Researcher: The target is an XRE family transcriptional regulator from Lactococcus, possibly just one domain of it, and the binder is a nanobody.

Target sequence: MKKTKLQIMREKADMTIEQLAMNALMIQVVELNRYYNSLENFECSVANTVELLEKREVNGMRDIENSNWEYVAQALGCSVDELVE

Starting nanobody: EVQLVESGGGLVQPGGSLRLSCAASGFTVSSYFMSWVRQAPGKGLEWVSYIQQGGGSTNYADSVKGRFTISRDNSKNTLYLQMNSLRAEDTASYYCARNGVPGSKKPVWGQGTLVTVSS

Where do they meet?

Modeller: On a largely helical surface of the target, where hydrophobic Met22, Met26, Ile27, Leu39 and Phe42 lie among polar residues such as Glu18, Gln19, Asn23 and Glu43. The nanobody uses all three CDR loops, plus framework residues that reach a target loop around Tyr35 and Tyr36. Numbering runs sequentially along each chain, without an antibody scheme. Every structure and every effect on binding here comes from computation, with nothing measured.

Researcher: The first step is F33L, in CDR1. What happens?

Modeller: Predicted affinity falls. The binder's Phe33 rests against the target's Asn23, Met26 and Ile27, whereas the leucine variant cannot be placed reliably. A broad aromatic ring probably covers that patch better than a smaller, branched side chain. Phe33 stays.

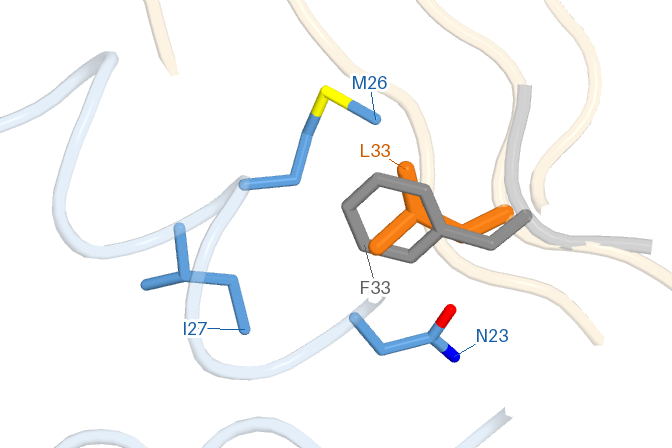
F33L beside target Asn23, Met26 and Ile27, with the old side chain gray, the new one orange and target residues blue. The close-ups each come from a single predicted structure, whose polar contacts are dashed; the discussion ignores those that don't recur across predictions.

Researcher: What about P107M, in CDR3?

Modeller: The modelled interaction gets much stronger, and this becomes the working design. Proline lies against the target's Met22, Met26, Leu39 and Phe42. Methionine keeps these except Leu39, while the binder's Lys106 loses contact with target Glu43. The gain therefore isn't a matter of touching more residues. A longer, more adaptable hydrophobic side chain may fit the patch better, or the backbone may benefit from losing proline's constraint.

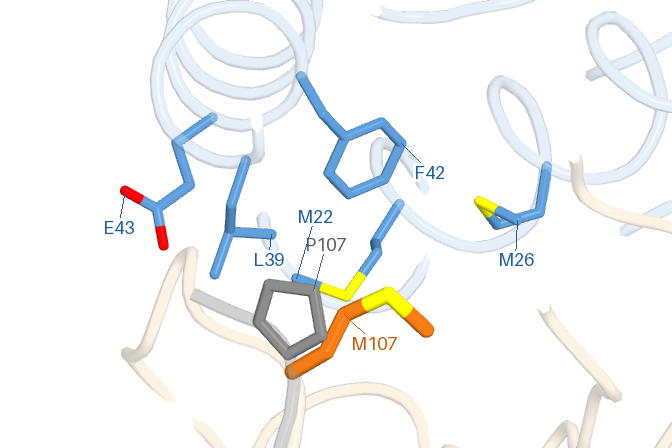
P107M with target Met22, Met26, Leu39, Phe42 and Glu43.

Researcher: And G100N, in the same loop?

Modeller: Computed binding goes down sharply, so the working design keeps Gly100. Glycine only grazes the target's Gln19 and Met22. Asparagine settles against Glu18 and Met22, and the binder's Lys106 regains Glu43. Those added contacts don't explain the loss, though the loop in this sequence may accommodate the side chain poorly.

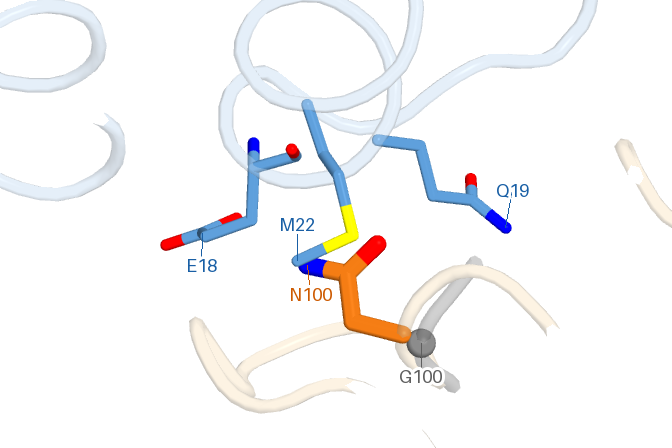
G100N with target Glu18, Gln19 and Met22.

Researcher: How does G103F, further along CDR3, fare?

Modeller: It comes out far behind in the prediction and is dropped. The binder's Gly103 just brushes target Thr16 and Glu18, and with phenylalanine no dependable binding arrangement emerges. The loop may need glycine's backbone freedom, or a large hydrophobic ring may be ill suited to these polar neighbours.

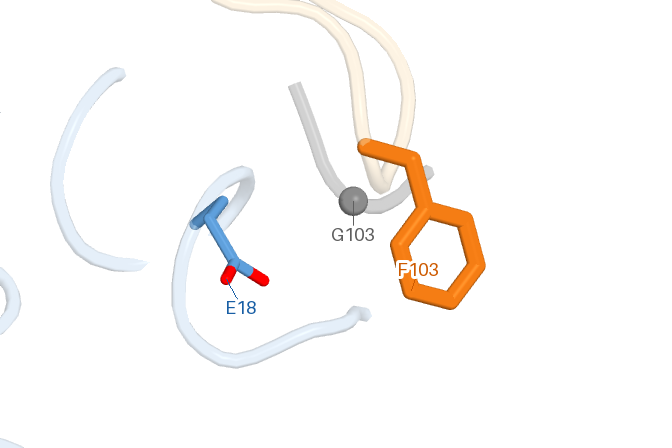
G103F, laid onto the earlier design's pose, near target Glu18.

Researcher: What does G100S do?

Modeller: It is predicted to weaken binding greatly, so glycine remains. Serine makes the same faint contact with the target's Gln19 and Met22, which leaves the drop unexplained. It may give up some of glycine's flexibility without earning an interaction in return.

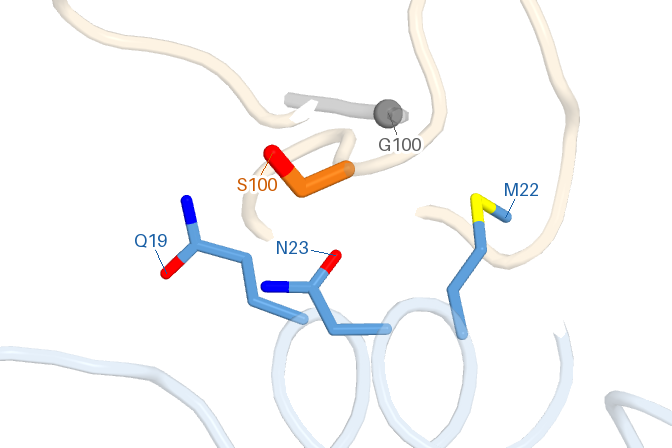
G100S with target Gln19, Met22 and Asn23.

Researcher: Over in CDR2, what comes of Y50H?

Modeller: Predicted affinity falls steeply, and the mutation is set aside. The binder's Tyr50 lies across target Ile27 and Val30, while the histidine variant has no trustworthy placement. Its smaller, more polar ring is plausibly a poorer partner for those hydrocarbon side chains, and it cannot reach as far as tyrosine.

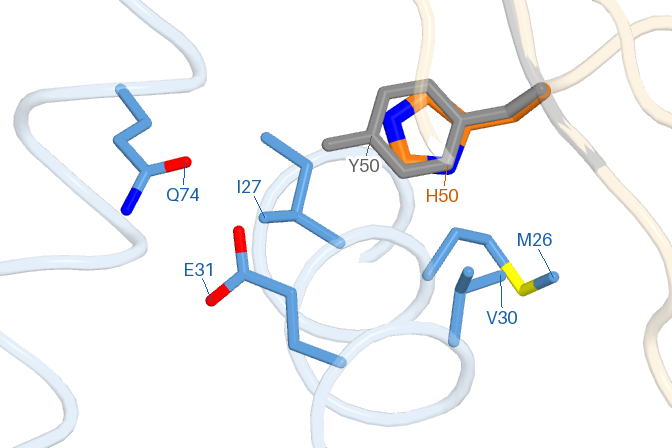
Y50H, laid onto the earlier design's pose, with target Met26, Ile27, Val30, Glu31 and Gln74.

Researcher: And Y50F at the same position?

Modeller: The modelled interaction gets much weaker, so Tyr50 stays. Phenylalanine retains the ring that meets the target's Ile27 and Val30, yet the binder's position again becomes uncertain. That points to the hydroxyl, which both replacements lack. It hydrogen-bonds to target Gln74 in the starting design, but that bond isn't evident in the working design, so its exact role is unclear.

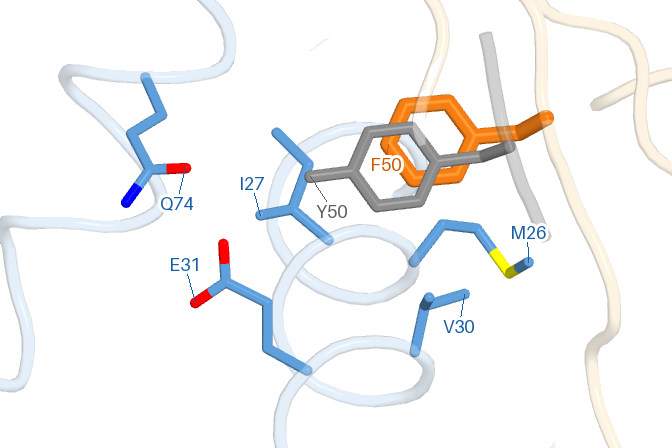
Y50F with target Met26, Ile27, Val30, Glu31 and Gln74.

Researcher: Back in CDR3, what is the effect of S104R?

Modeller: Computed binding goes a long way down, and serine is retained. The binder's Ser104 sits at the fringe of target Glu18 and Met22. Arginine could in principle pair with the glutamate, but the prediction settles on no clear complex. Its bulk may disturb this part of the loop.

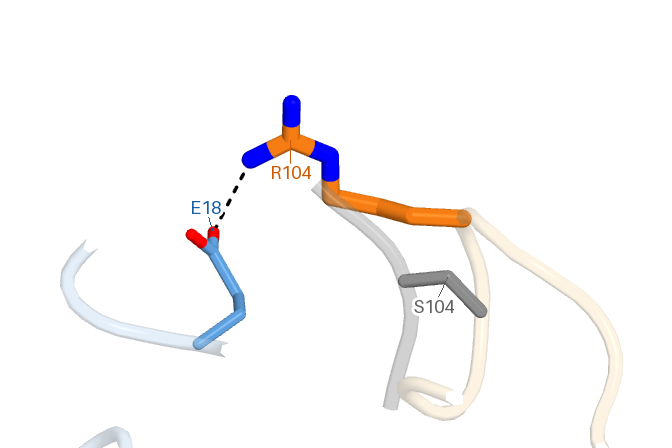
S104R near target Glu18.

Researcher: How about Q52I, in CDR2?

Modeller: That variant comes out far behind in the prediction, leaving Gln52 in place. In the working design, the glutamine lightly touches the target's Ile27, Gln74 and Ala75, whereas isoleucine holds no consistent contact. In the starting design, Gln52 also hydrogen-bonds to the backbone of Gln74. This edge of the site may prefer a longer side chain with a polar tip.

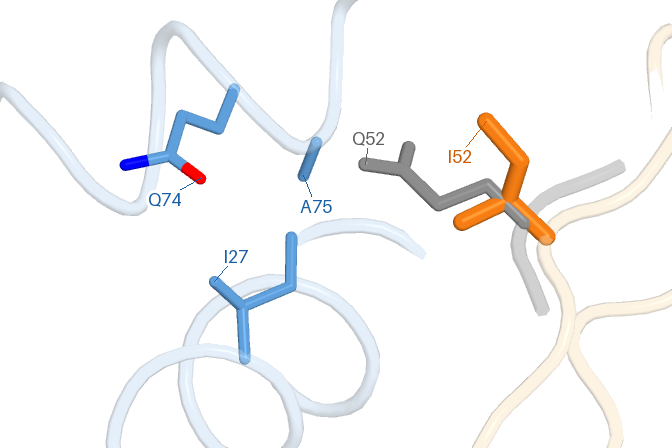
Q52I with target Ile27, Gln74 and Ala75.

Researcher: What happens with N99L, in CDR3?

Modeller: Predicted affinity falls heavily, and the working design is unchanged. The binder's Asn99 leans on target Met22 and hydrogen-bonds to Asn23. With leucine, the binding arrangement is uncertain. Leucine is similar in size but has no amide, so losing the hydrogen bond is a likely cause.

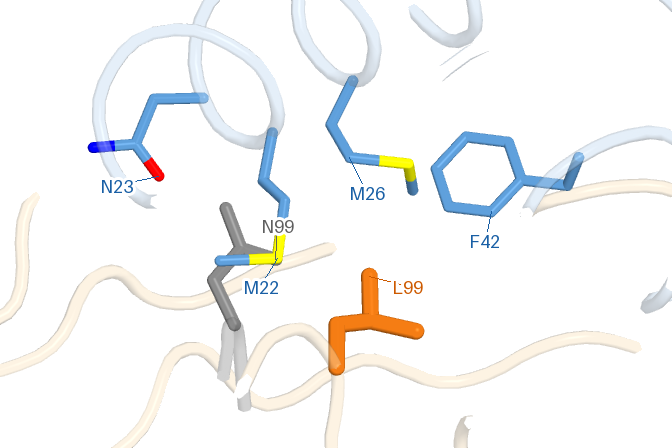
N99L with target Met22, Asn23, Met26 and Phe42.

Researcher: And K106I, later in that loop?

Modeller: It is predicted to weaken binding, so Lys106 stays. The lysine only skims the target's Met22 and Glu43, while isoleucine presses against both and against Val46. However, the binder's neighbouring Lys105 loses its contacts with target Val46 and Val50. The new packing seems to come at that neighbour's expense, and the mutation also removes a positive charge near Glu43.

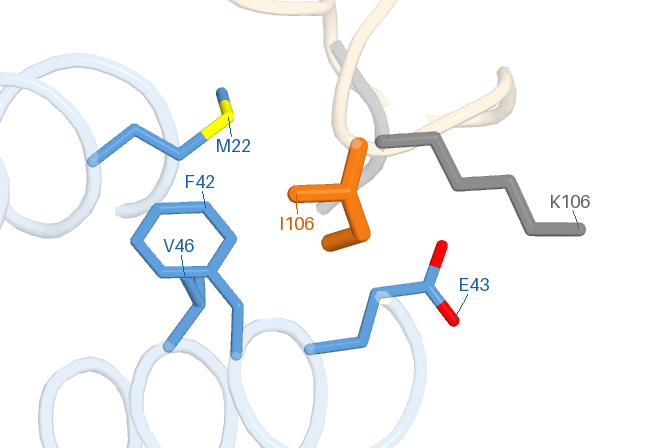
K106I with target Met22, Phe42, Glu43 and Val46.

Researcher: Where does M107L leave things?

Modeller: Computed binding stays about level, and the working design keeps methionine. Leucine still meets the target's Met26 and Phe42, though it gives up Met22. That suggests hydrophobic contact with Met26 and Phe42 matters more here than the exact side chain supplying it.

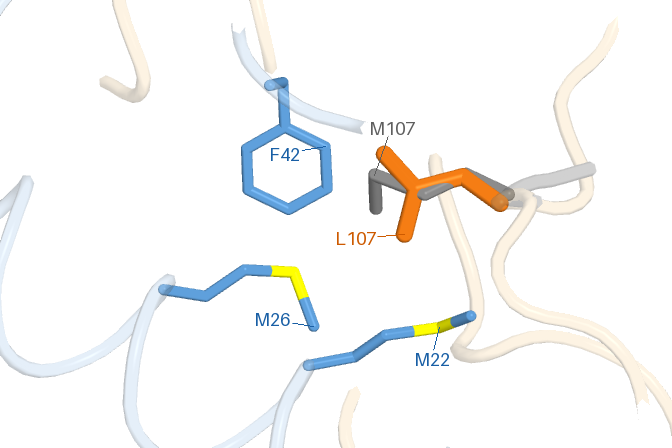
M107L with target Met22, Met26 and Phe42.

Researcher: What does V101S, also in CDR3, bring?

Modeller: Predicted affinity rises, and Ser101 joins Met107 in the working design. Valine and serine alike have only glancing contact with the target's Gln19. The visible change is at the binder's Lys105, which gains contact with target Glu18 and loses Ala47. The effect may be indirect, with a small polar residue suiting this spot better than a branched hydrophobic one and letting the loop settle differently.

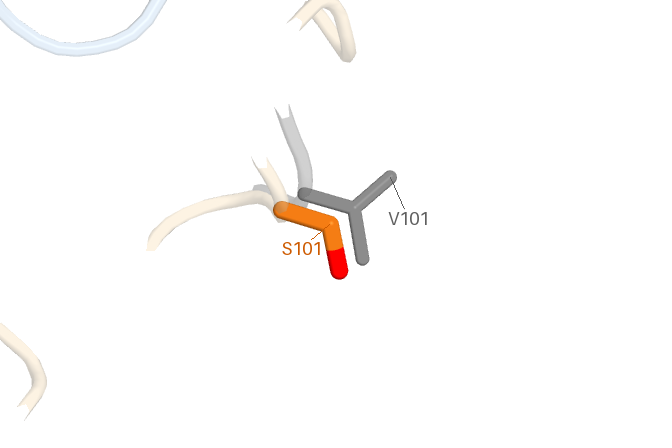
V101S, with no target residue close enough to be drawn.

Researcher: With Ser101 in place, how does S104R fare?

Modeller: The modelled interaction again gets much weaker, and Ser104 is kept. Serine brushes the target's Glu18 and Met22, while arginine just grazes Glu18 and forms no salt bridge. Elsewhere, the binder's Lys105 loses target Val46 and Val50, and its Asn59 loses Val30. The large side chain appears to unsettle other contacts without adding a useful one.

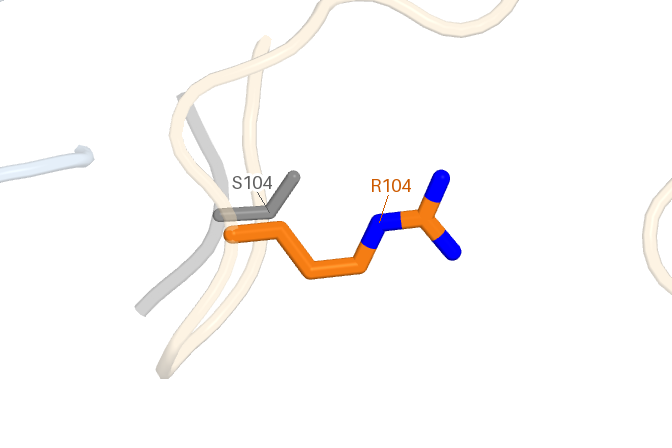
S104R, with no target residue near enough to be shown.

Researcher: What about P102V, within CDR3?

Modeller: Computed binding goes down by a wide margin, so proline remains. The binder's Pro102 sits against target Gln19, whereas valine meets Thr16 instead. The binder's Leu45 picks up target Ser38, but its Asn59 loses Val30. Proline's rigid ring may hold the loop in a shape that fits against Gln19.

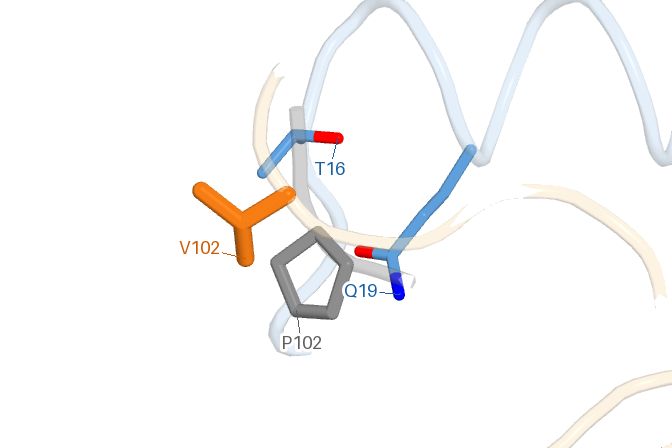
P102V with target Thr16 and Gln19.

Researcher: And G100N, on the current working design?

Modeller: This time it comes out ahead in the prediction and is carried forward. Where glycine only grazes the target's Gln19 and Met22, Asn100 nestles against both. It hydrogen-bonds to the backbone of Glu18, and its own backbone bonds to Gln19. The binder's Leu45 also gains target Ser38, Lys105 regains Ala47, and Met107 reaches Leu39.

Researcher: Why does the same mutation behave differently?

Modeller: The two G100N variants differ only at position 101, and these hydrogen bonds appear with serine there but not with valine. Serine presumably lets the loop present the asparagine at a suitable angle. A mutation's value can depend on its neighbour.

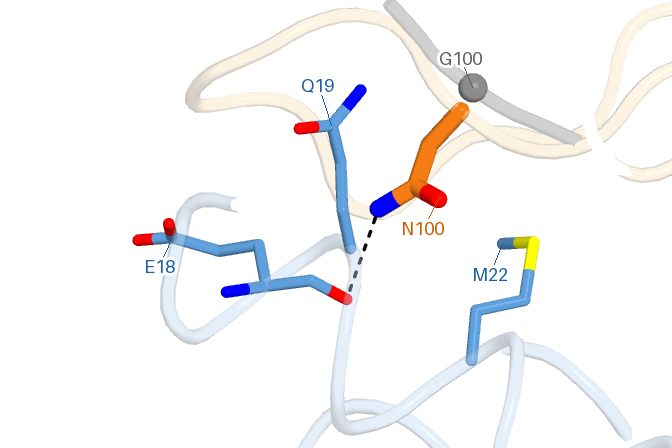
G100N in the Ser101 background, with target Glu18, Gln19 and Met22.

Researcher: What does N99A do next door?

Modeller: It is predicted to weaken binding severely, so Asn99 stays. Alanine still touches the target's Met22 but cannot hydrogen-bond to Asn23. The binder's Asn100 also loses its backbone bond to target Gln19, and a new contact between binder Trp47 and target Val30 doesn't compensate. Together with N99L, this suggests that the amide is important, since neither a small nor a similarly sized hydrophobic residue replaces it.

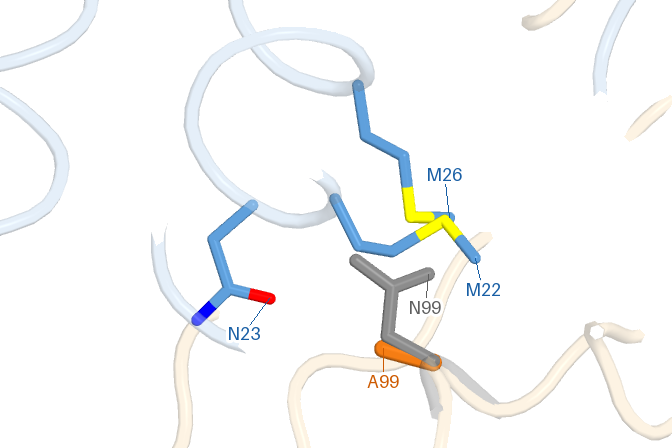
N99A with target Met22, Asn23 and Met26.

Researcher: Which design is best overall?

Modeller: The one carrying P107M, V101S and G100N, all in CDR3. Its predicted affinity is far above the starting design's, and its interface is modelled with confidence.

Final nanobody: EVQLVESGGGLVQPGGSLRLSCAASGFTVSSYFMSWVRQAPGKGLEWVSYIQQGGGSTNYADSVKGRFTISRDNSKNTLYLQMNSLRAEDTASYYCARNNSPGSKKMVWGQGTLVTVSS

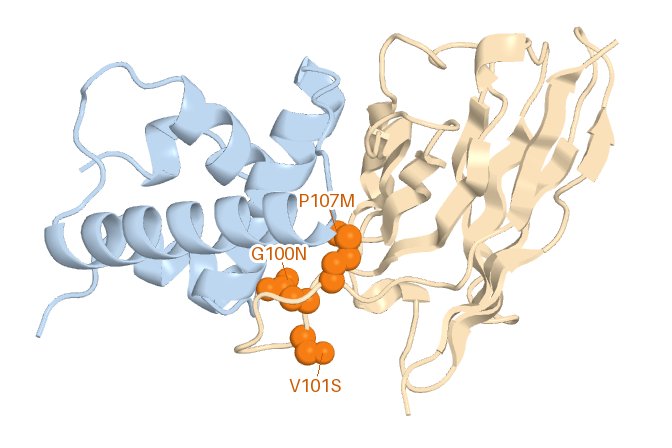
The whole final complex, with the target pale blue, the binder pale orange and side chains that differ from the start as orange spheres.

Researcher: So what does this target want from a binder?

Modeller: The predictions favor hydrophobic cover over the target's Met26 and Phe42, with methionine or leucine at binder position 107. They also favor aromatic Phe33 against target Met26 and Ile27, and Tyr50, hydroxyl included, against Ile27 and Val30. The binder's framework Leu45, Glu46, Trp47 and Trp109 contact the target's Tyr35, Tyr36 and Leu39 region, though no step tests them.

Around that core, the predictions favor well-placed polar groups. The binder's Asn99 bonds to target Asn23, and Asn100 bonds to Glu18 and Gln19 when paired with Ser101. Gln52 is preferred to isoleucine at the edge. In the final model, binder Lys106 forms a salt bridge with target Glu43, while Lys105 lies against Glu18, Ala47 and Val50.

The binder's Pro102, Gly103 and Ser104 appear to shape the loop and are best kept. The predictions argue against bulky side chains at 103 and 104, against shrinking the aromatics at 33 and 50, and against trading the polar residues at 52, 99 and 106 for hydrophobic ones.